The target was a nicotinamidase-related amidase from Ferrimonas.

Target sequence: MLKREQCALVVIDVQGKLASLMVDAEGLIQRLAVLIRGARLLDLPVVWVEQNPKGLGPTHPTLQAELEGLPCYHKMAFGCGAEPELLAAINQLGRNQLLLCGIETHVCVYQSARQLLEQGFQVEVVIDAVASRTEANRQLGLDKMQQLGASLTGIEMALFELTERCDDPVFKSVLALVK

Starting minibinder sequence: GRLRLSDDDVEVFETAQQAENVVQRLGRVIARLRKEGQPISPELLQALRDLENSRDGEEFRRNMRRFLRLAARNFGRDKLPFPFQFLRDLFGDV

A model of the two together, with the target as the first chain:
Amino acid sequence: MLKREQCALVVIDVQGKLASLMVDAEGLIQRLAVLIRGARLLDLPVVWVEQNPKGLGPTHPTLQAELEGLPCYHKMAFGCGAEPELLAAINQLGRNQLLLCGIETHVCVYQSARQLLEQGFQVEVVIDAVASRTEANRQLGLDKMQQLGASLTGIEMALFELTERCDDPVFKSVLALVK
Amino acid sequence: GRLRLSDDDVEVFETAQQAENVVQRLGRVIARLRKEGQPISPELLQALRDLENSRDGEEFRRNMRRFLRLAARNFGRDKLPFPFQFLRDLFGDV
Repeated sequence: MLKREQCALVVIDVQGKLASLMVDAEGLIQRLAVLIRGARLLDLPVVWVEQNPKGLGPTHPTLQAELEGLPCYHKMAFGCGAEPELLAAINQLGRNQLLLCGIETHVCVYQSARQLLEQGFQVEVVIDAVASRTEANRQLGLDKMQQLGASLTGIEMALFELTERCDDPVFKSVLALVK
Repeated sequence: GRLRLSDDDVEVFETAQQAENVVQRLGRVIARLRKEGQPISPELLQALRDLENSRDGEEFRRNMRRFLRLAARNFGRDKLPFPFQFLRDLFGDV
């Protein structure tokens, strides 16, 4: 069961040049914005990651707005668990549950999930907040991550799991995000 | 394991919840390595159980240092899986 005091969100490599090539790119960006906003509303730490920004450019402007005020970590490795400074930052959060989102599902998300599972994290992949350039590659990545021991979740599923109760003061705000 | 510590008991972490989260990760790493066929000594397994059941900060620090020392013997000091190496640095060389 995801818990607000155990969970963090990792936003992987949603950079404009590559993001525009994803299946349903515009929809993906809007769903990611909802997920990030929901995570911050629930006081989850959010880890903001970019792959080789000299080559791939910055994070999509819509998501930069939602991530404002947070440090952005750069990596040259495809997986977050293979970049020492980034892995150290994740470890220092003191969280044991990681929600993964971003691109590409079968590359950076997949390699991050594999590496983070090896580090003892509970890994939950947000299936409507990950994408690849083809749906076949997205599904391949999800199947592989699940076989390795990651769980699959969705934006609404994760946000309500973290809310737990409809009498929680945060409930109406979470509901407004996903309606 | 039921870790029953206050925030004052966990000087290297900001909160008792953070310490509990890290201990749960250690348990998941050990469980995965056993499933993969890695030899895990009975002493290391007991040290993990003792750590999970720590009652106060002194017991927690003692159990963590013992756990990390036994992990170093089990895997080799230079081959400790992360996060064991990270915790060793926080709790001092054992």

All structures and binding outcomes described here were predicted by computation, not measured.

The first design combined Gln24Tyr and Arg25Ile in helix 1 of the binder, and predicted binding was greatly reduced relative to the starting sequence, which remained the reference. Gln24 had hydrogen-bonded to target Asn96. Arg25 had bonded to target Asn91 and the Gln119 backbone while lying against Asn96, Gly120 and Phe121. The variant could not be placed reliably on the target. Isoleucine lacks the reach and side-chain donors of arginine, a plausible cause, although the two swaps were not separated.

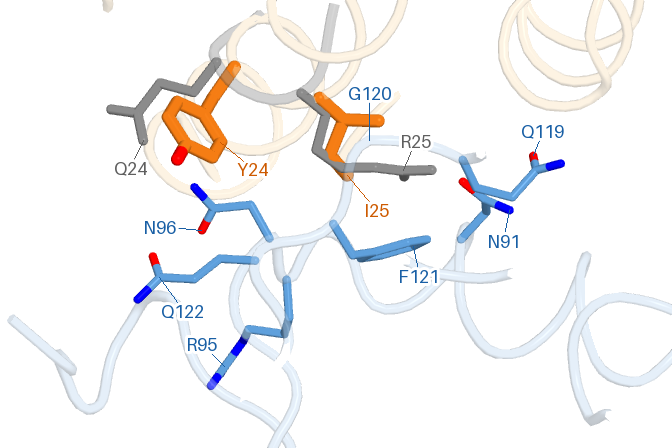
Arg25Ile and Gln24Tyr near target Asn91, Asn96 and Gln119, with old side chains in gray, new ones in orange and target residues in blue. Throughout, dashed lines are the polar contacts of just the one model drawn; only those that persist from model to model count as bonds in the text.

Gln17Ile, also in helix 1, was computed to be highly unfavorable. Gln17 had rested against Glu5 in a target loop, and no dependable binding mode emerged with isoleucine. A branched hydrocarbon may be a poor neighbor for that carboxylate.

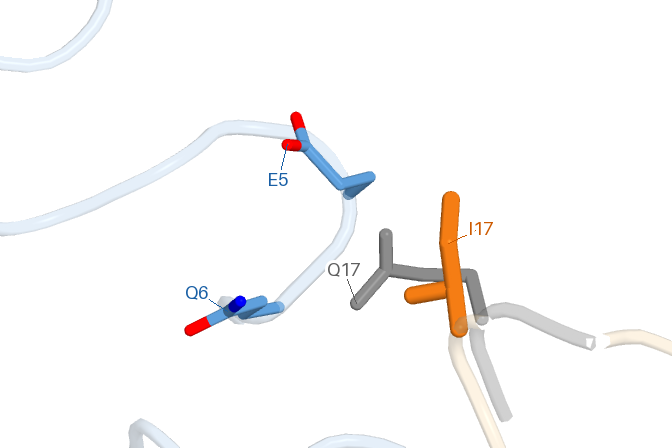
Gln17Ile beside target Glu5 and Gln6.

In helix 4, Pro83Gly was predicted to destabilize the complex. The proline had packed against target Gln119, whereas the placement of the glycine variant was uncertain. Glycine removes the ring and frees the backbone, and either change could have contributed.

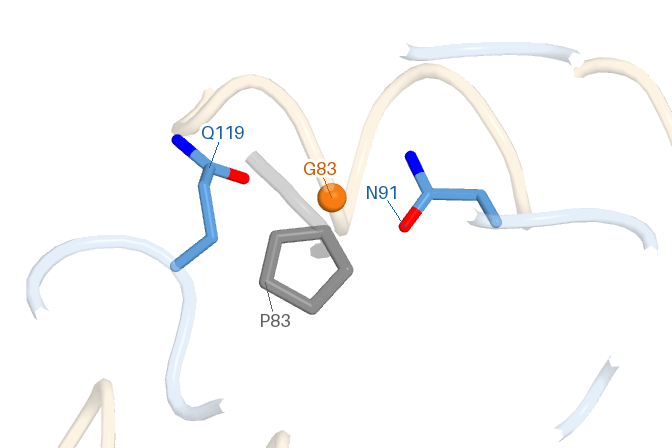
Pro83Gly with target Asn91 and Gln119.

A design pairing Val29Glu in helix 1 with Phe86Tyr in helix 4 underperformed severely in silico. Val29 had touched target Gln119, and Phe86 target Asn91. Putting a charge at a packing position may have been costly, but without a trustworthy model neither swap could be singled out.

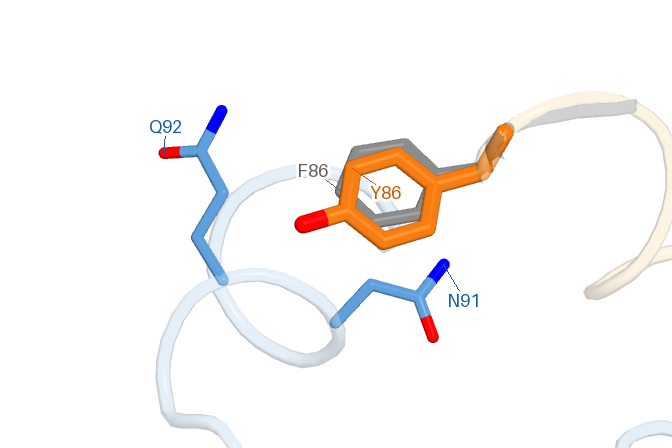
Phe86Tyr near target Asn91 and Gln92, with the variant superimposed on the earlier design's pose.

With Gly76Ser, in a binder loop, predicted binding was improved, and this design became the reference. Neither residue made a persistent contact with the target, so the contacts did not explain the gain. Serine may have acted indirectly by restricting the loop.

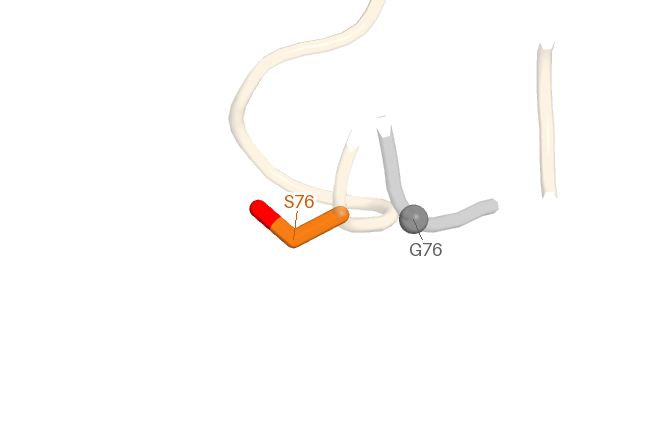
Gly76Ser, with no target residue near enough to be drawn.

Gln24Glu and Phe86Tyr, added together, were predicted to stabilize the complex, and both were carried forward. Glu24 kept the hydrogen bond to target Asn96 and added one to Gln6, consistent with a carboxylate accepting bonds from two amides. Phe86 had lain against target Asn91 and Gln92, while Tyr86 packed against Asn91 and bonded to its backbone. The gain could not be apportioned, but the tolerance of tyrosine here suggested that Val29Glu had been the greater liability in the earlier pair.

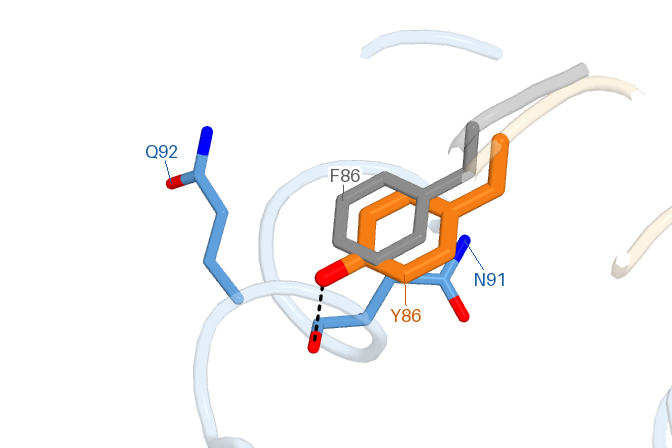
Phe86Tyr alongside target Asn91 and Gln92.

Against this new reference, Glu24Lys with Arg28Ser, both in helix 1, reduced predicted binding. Lys24 still touched target Asn96, but the hydrogen bonds to Gln6 and Asn96 were gone, as might be expected of a side chain that cannot accept them. Arg28 had spanned target Gly120 and Gln122, whereas the short serine met only Gly120. Either loss could have mattered.

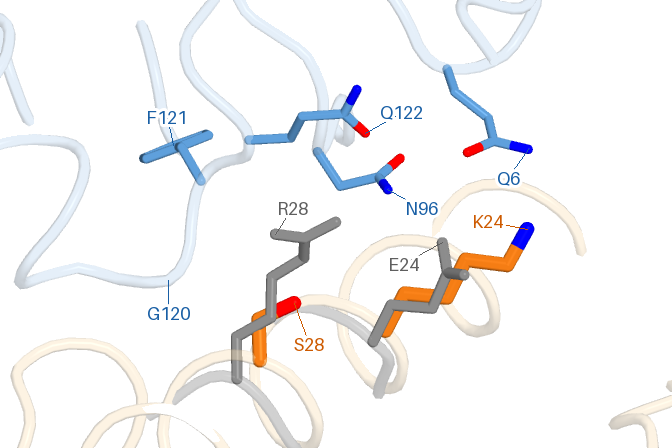
Glu24Lys and Arg28Ser with target Gln6, Asn96, Gly120 and Gln122.

The helix 1 swap Asn21Lys was predicted to destabilize the complex strongly. Asn21 had bridged two target loops, bonding to the backbones of Glu5 and Gly94 while contacting Gln6 and Asn96. No convincing arrangement was found with lysine, which probably could not reproduce the geometry of the short amide.

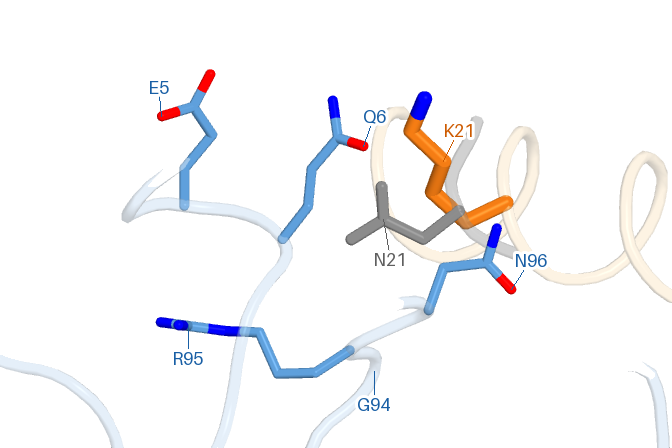
Asn21Lys among target Glu5, Gln6, Gly94 and Asn96.

Predicted binding was also sharply reduced by Arg25Tyr. The binder's position became uncertain, leaving no evidence that the ring could replace the arginine's bonds to target Asn91 and the Gln119 backbone. Together with the earlier isoleucine design, this single swap suggested that the site needs a long, flexible donor of several hydrogen bonds.

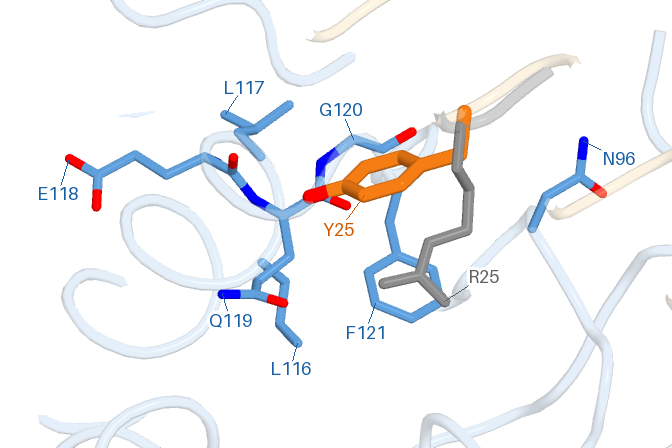
Arg25Tyr near target Asn96, Gln119, Gly120 and Phe121, with the variant overlaid on the earlier design's pose.

Asn21Glu was computed to be very unfavorable, and it yielded no well-defined complex. Glutamate is longer than asparagine and cannot donate hydrogen bonds to backbone carbonyls. Since both charges had now fared poorly, a compact, neutral amide appeared best suited to the space between target Glu5 and Gly94.

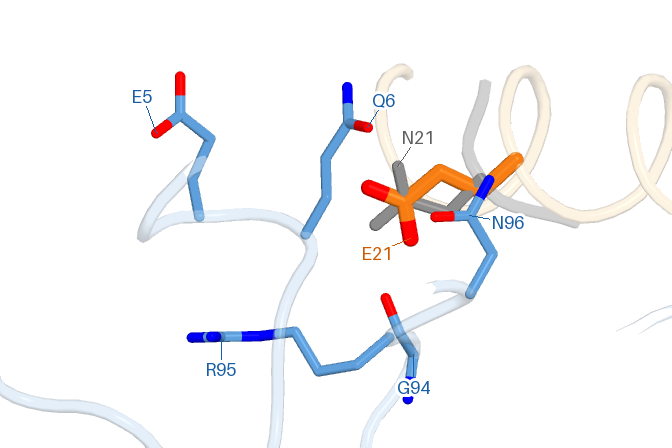
Asn21Glu amid target Glu5, Gln6, Gly94 and Asn96.

The Glu24Phe design underperformed the reference in silico. The ring lay against target Asn96 but gave up the hydrogen bonds to that residue and Gln6. Binder Arg28 gained a bond to the backbone of target Phe121, apparently without compensating. As with lysine, contact alone seemed a poor substitute for an acceptor at position 24.

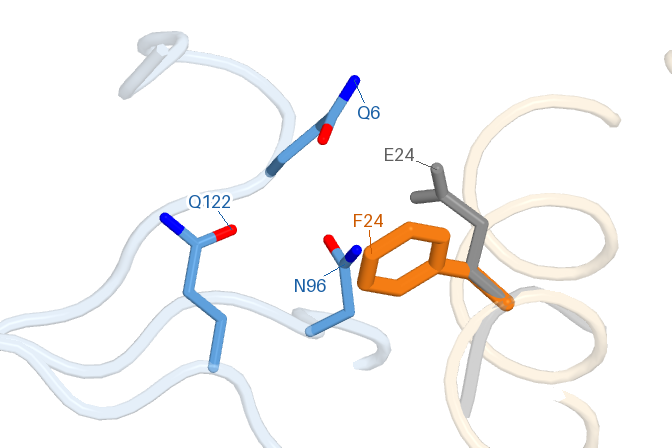
Glu24Phe with target Gln6, Asn96 and Gln122.

Introducing Gln17His and Val29Tyr together greatly reduced predicted binding. The original residues had contacted target Glu5 and Gln119, respectively, and the model was too uncertain to assign contacts to their replacements. The bulkier rings may have disturbed the seating of helix 1, though their individual effects remained unknown.

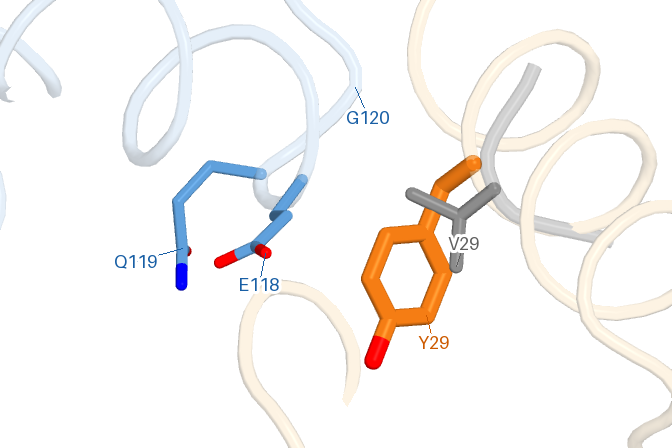
Val29Tyr next to target Glu118, Gln119 and Gly120.

Arg28Thr was computed to be unfavorable. Where arginine had covered target Gly120 and Gln122, threonine only grazed Gly120. Packing was also lost between binder Arg32 and target Glu118, and between binder Phe82 and target Gln119. In agreement with the serine design, side-chain length seemed to matter here.

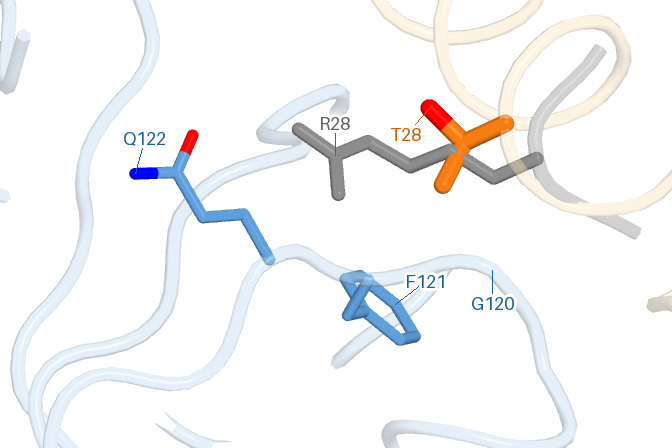
Arg28Thr facing target Gly120, Phe121 and Gln122.

The helix 1 pair Gln18Tyr and Arg28Lys underperformed by a wide margin in silico. Gln18 had contacted only target Gly94, whereas Tyr18 bonded to the Asn91 backbone and lay along Gln92, Leu93 and Gly94. Lys28, however, merely brushed target Gly120, Phe121 and Gln122. Binder Gln17 also lost contact with target Glu5, and binder Asn21 lost its bond to Glu5 and its packing against Gln6. The new contacts thus seemed to come at the expense of more valuable ones, although neither swap was tested alone.

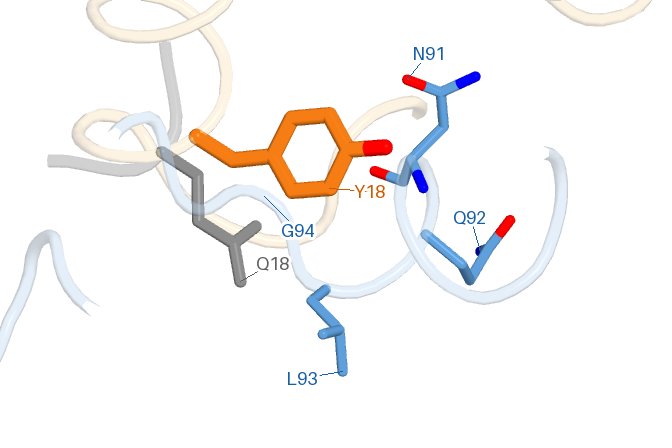
Gln18Tyr with target Asn91, Gln92, Leu93 and Gly94.

Pro83Leu improved predicted binding and was adopted into the reference. Proline had simply packed against target Gln119, while Leu83 formed a hydrogen bond to it through the binder backbone. Binder Arg32 gained contact with target Leu117 and exchanged its bond to the Glu118 backbone for one to that of Leu148, and binder Asn21 lost contact with target Gln6. Replacing proline frees a backbone NH, but glycine had offered that too, so leucine's bulk or stronger helical preference probably contributed.

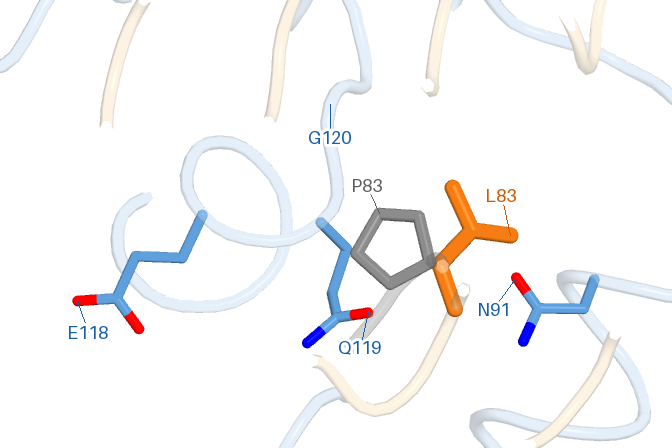
Pro83Leu near target Asn91, Glu118, Gln119 and Gly120.

Further along helix 4, Tyr86Trp was predicted to stabilize the complex and was retained. In the Leu83 reference, Tyr86 had only packed against target Asn91, whereas tryptophan covered Ala88, Asn91 and Gln92. Binder Phe82 also gained contacts with target Pro84 and Ala88. The broad indole appeared to extend the aromatic surface lying along this target helix.

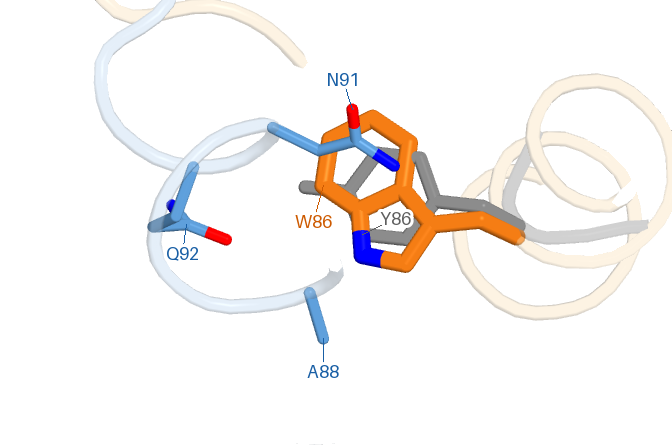
Tyr86Trp against target Ala88, Asn91 and Gln92.

With Gln18His, predicted binding was reduced, and the swap was discarded. Histidine rested against target Gly94 just as glutamine had, so the contacts offered no explanation.

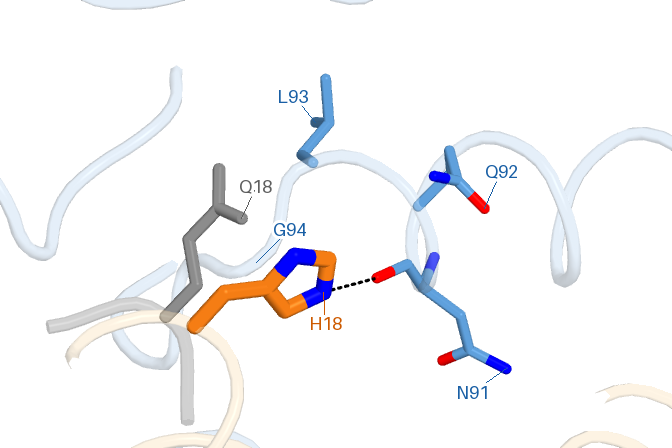
Gln18His beside target Asn91, Gln92, Leu93 and Gly94.

The best design overall carried Gln24Glu, Gly76Ser, Pro83Leu and Phe86Trp. It far outperformed the starting sequence in silico, and its interface was modelled with confidence.

Final sequence: GRLRLSDDDVEVFETAQQAENVVERLGRVIARLRKEGQPISPELLQALRDLENSRDGEEFRRNMRRFLRLAARNFSRDKLPFLFQWLRDLFGDV

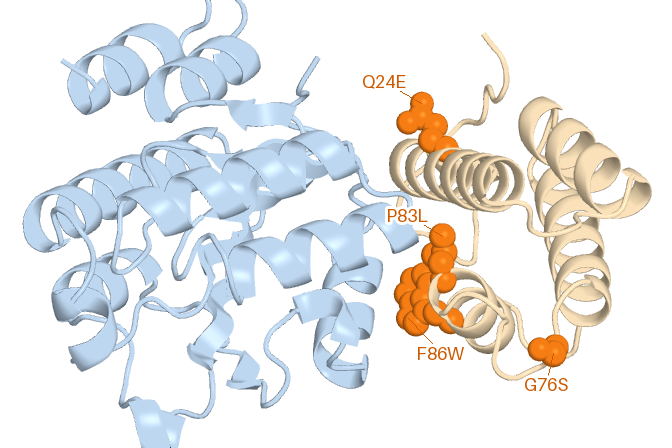
The whole final complex, with the target in pale blue, the binder in pale orange and side chains that differ from the start as orange spheres.

Taken together, the predictions favored a largely polar helix 1 matched to the target's loops. Its central residues were a short amide at binder position 21, bonding to the backbone of target Gly94, and arginine at 25, linking target Asn91 to the Gln119 backbone. An acceptor was preferred at 24, where glutamate bonded to target Asn96, and a long arginine at 28 reached target Gly120 and Gln122. Around these, binder Gln17, Gln18, Val29 and Arg32 lay against target Glu5, Gly94, Gln119 and Glu118, respectively.

On helix 4, the predictions favored broad aromatic packing, with binder Phe82 and Trp86 covering the target helix from Pro84 to Gln92, and leucine at 83 presenting its backbone to target Gln119. Serine was preferred to glycine at binder position 76 despite having no lasting target contact. The predictions disfavored long charged residues at binder position 21, replacement of Arg25, loss of the acceptor at 24, shorter side chains at 28, isoleucine at 17, histidine at 18 and glycine at 83. Histidine at 17, tyrosine at 18 and glutamate or tyrosine at 29 also appeared best avoided, although that evidence came only from paired swaps.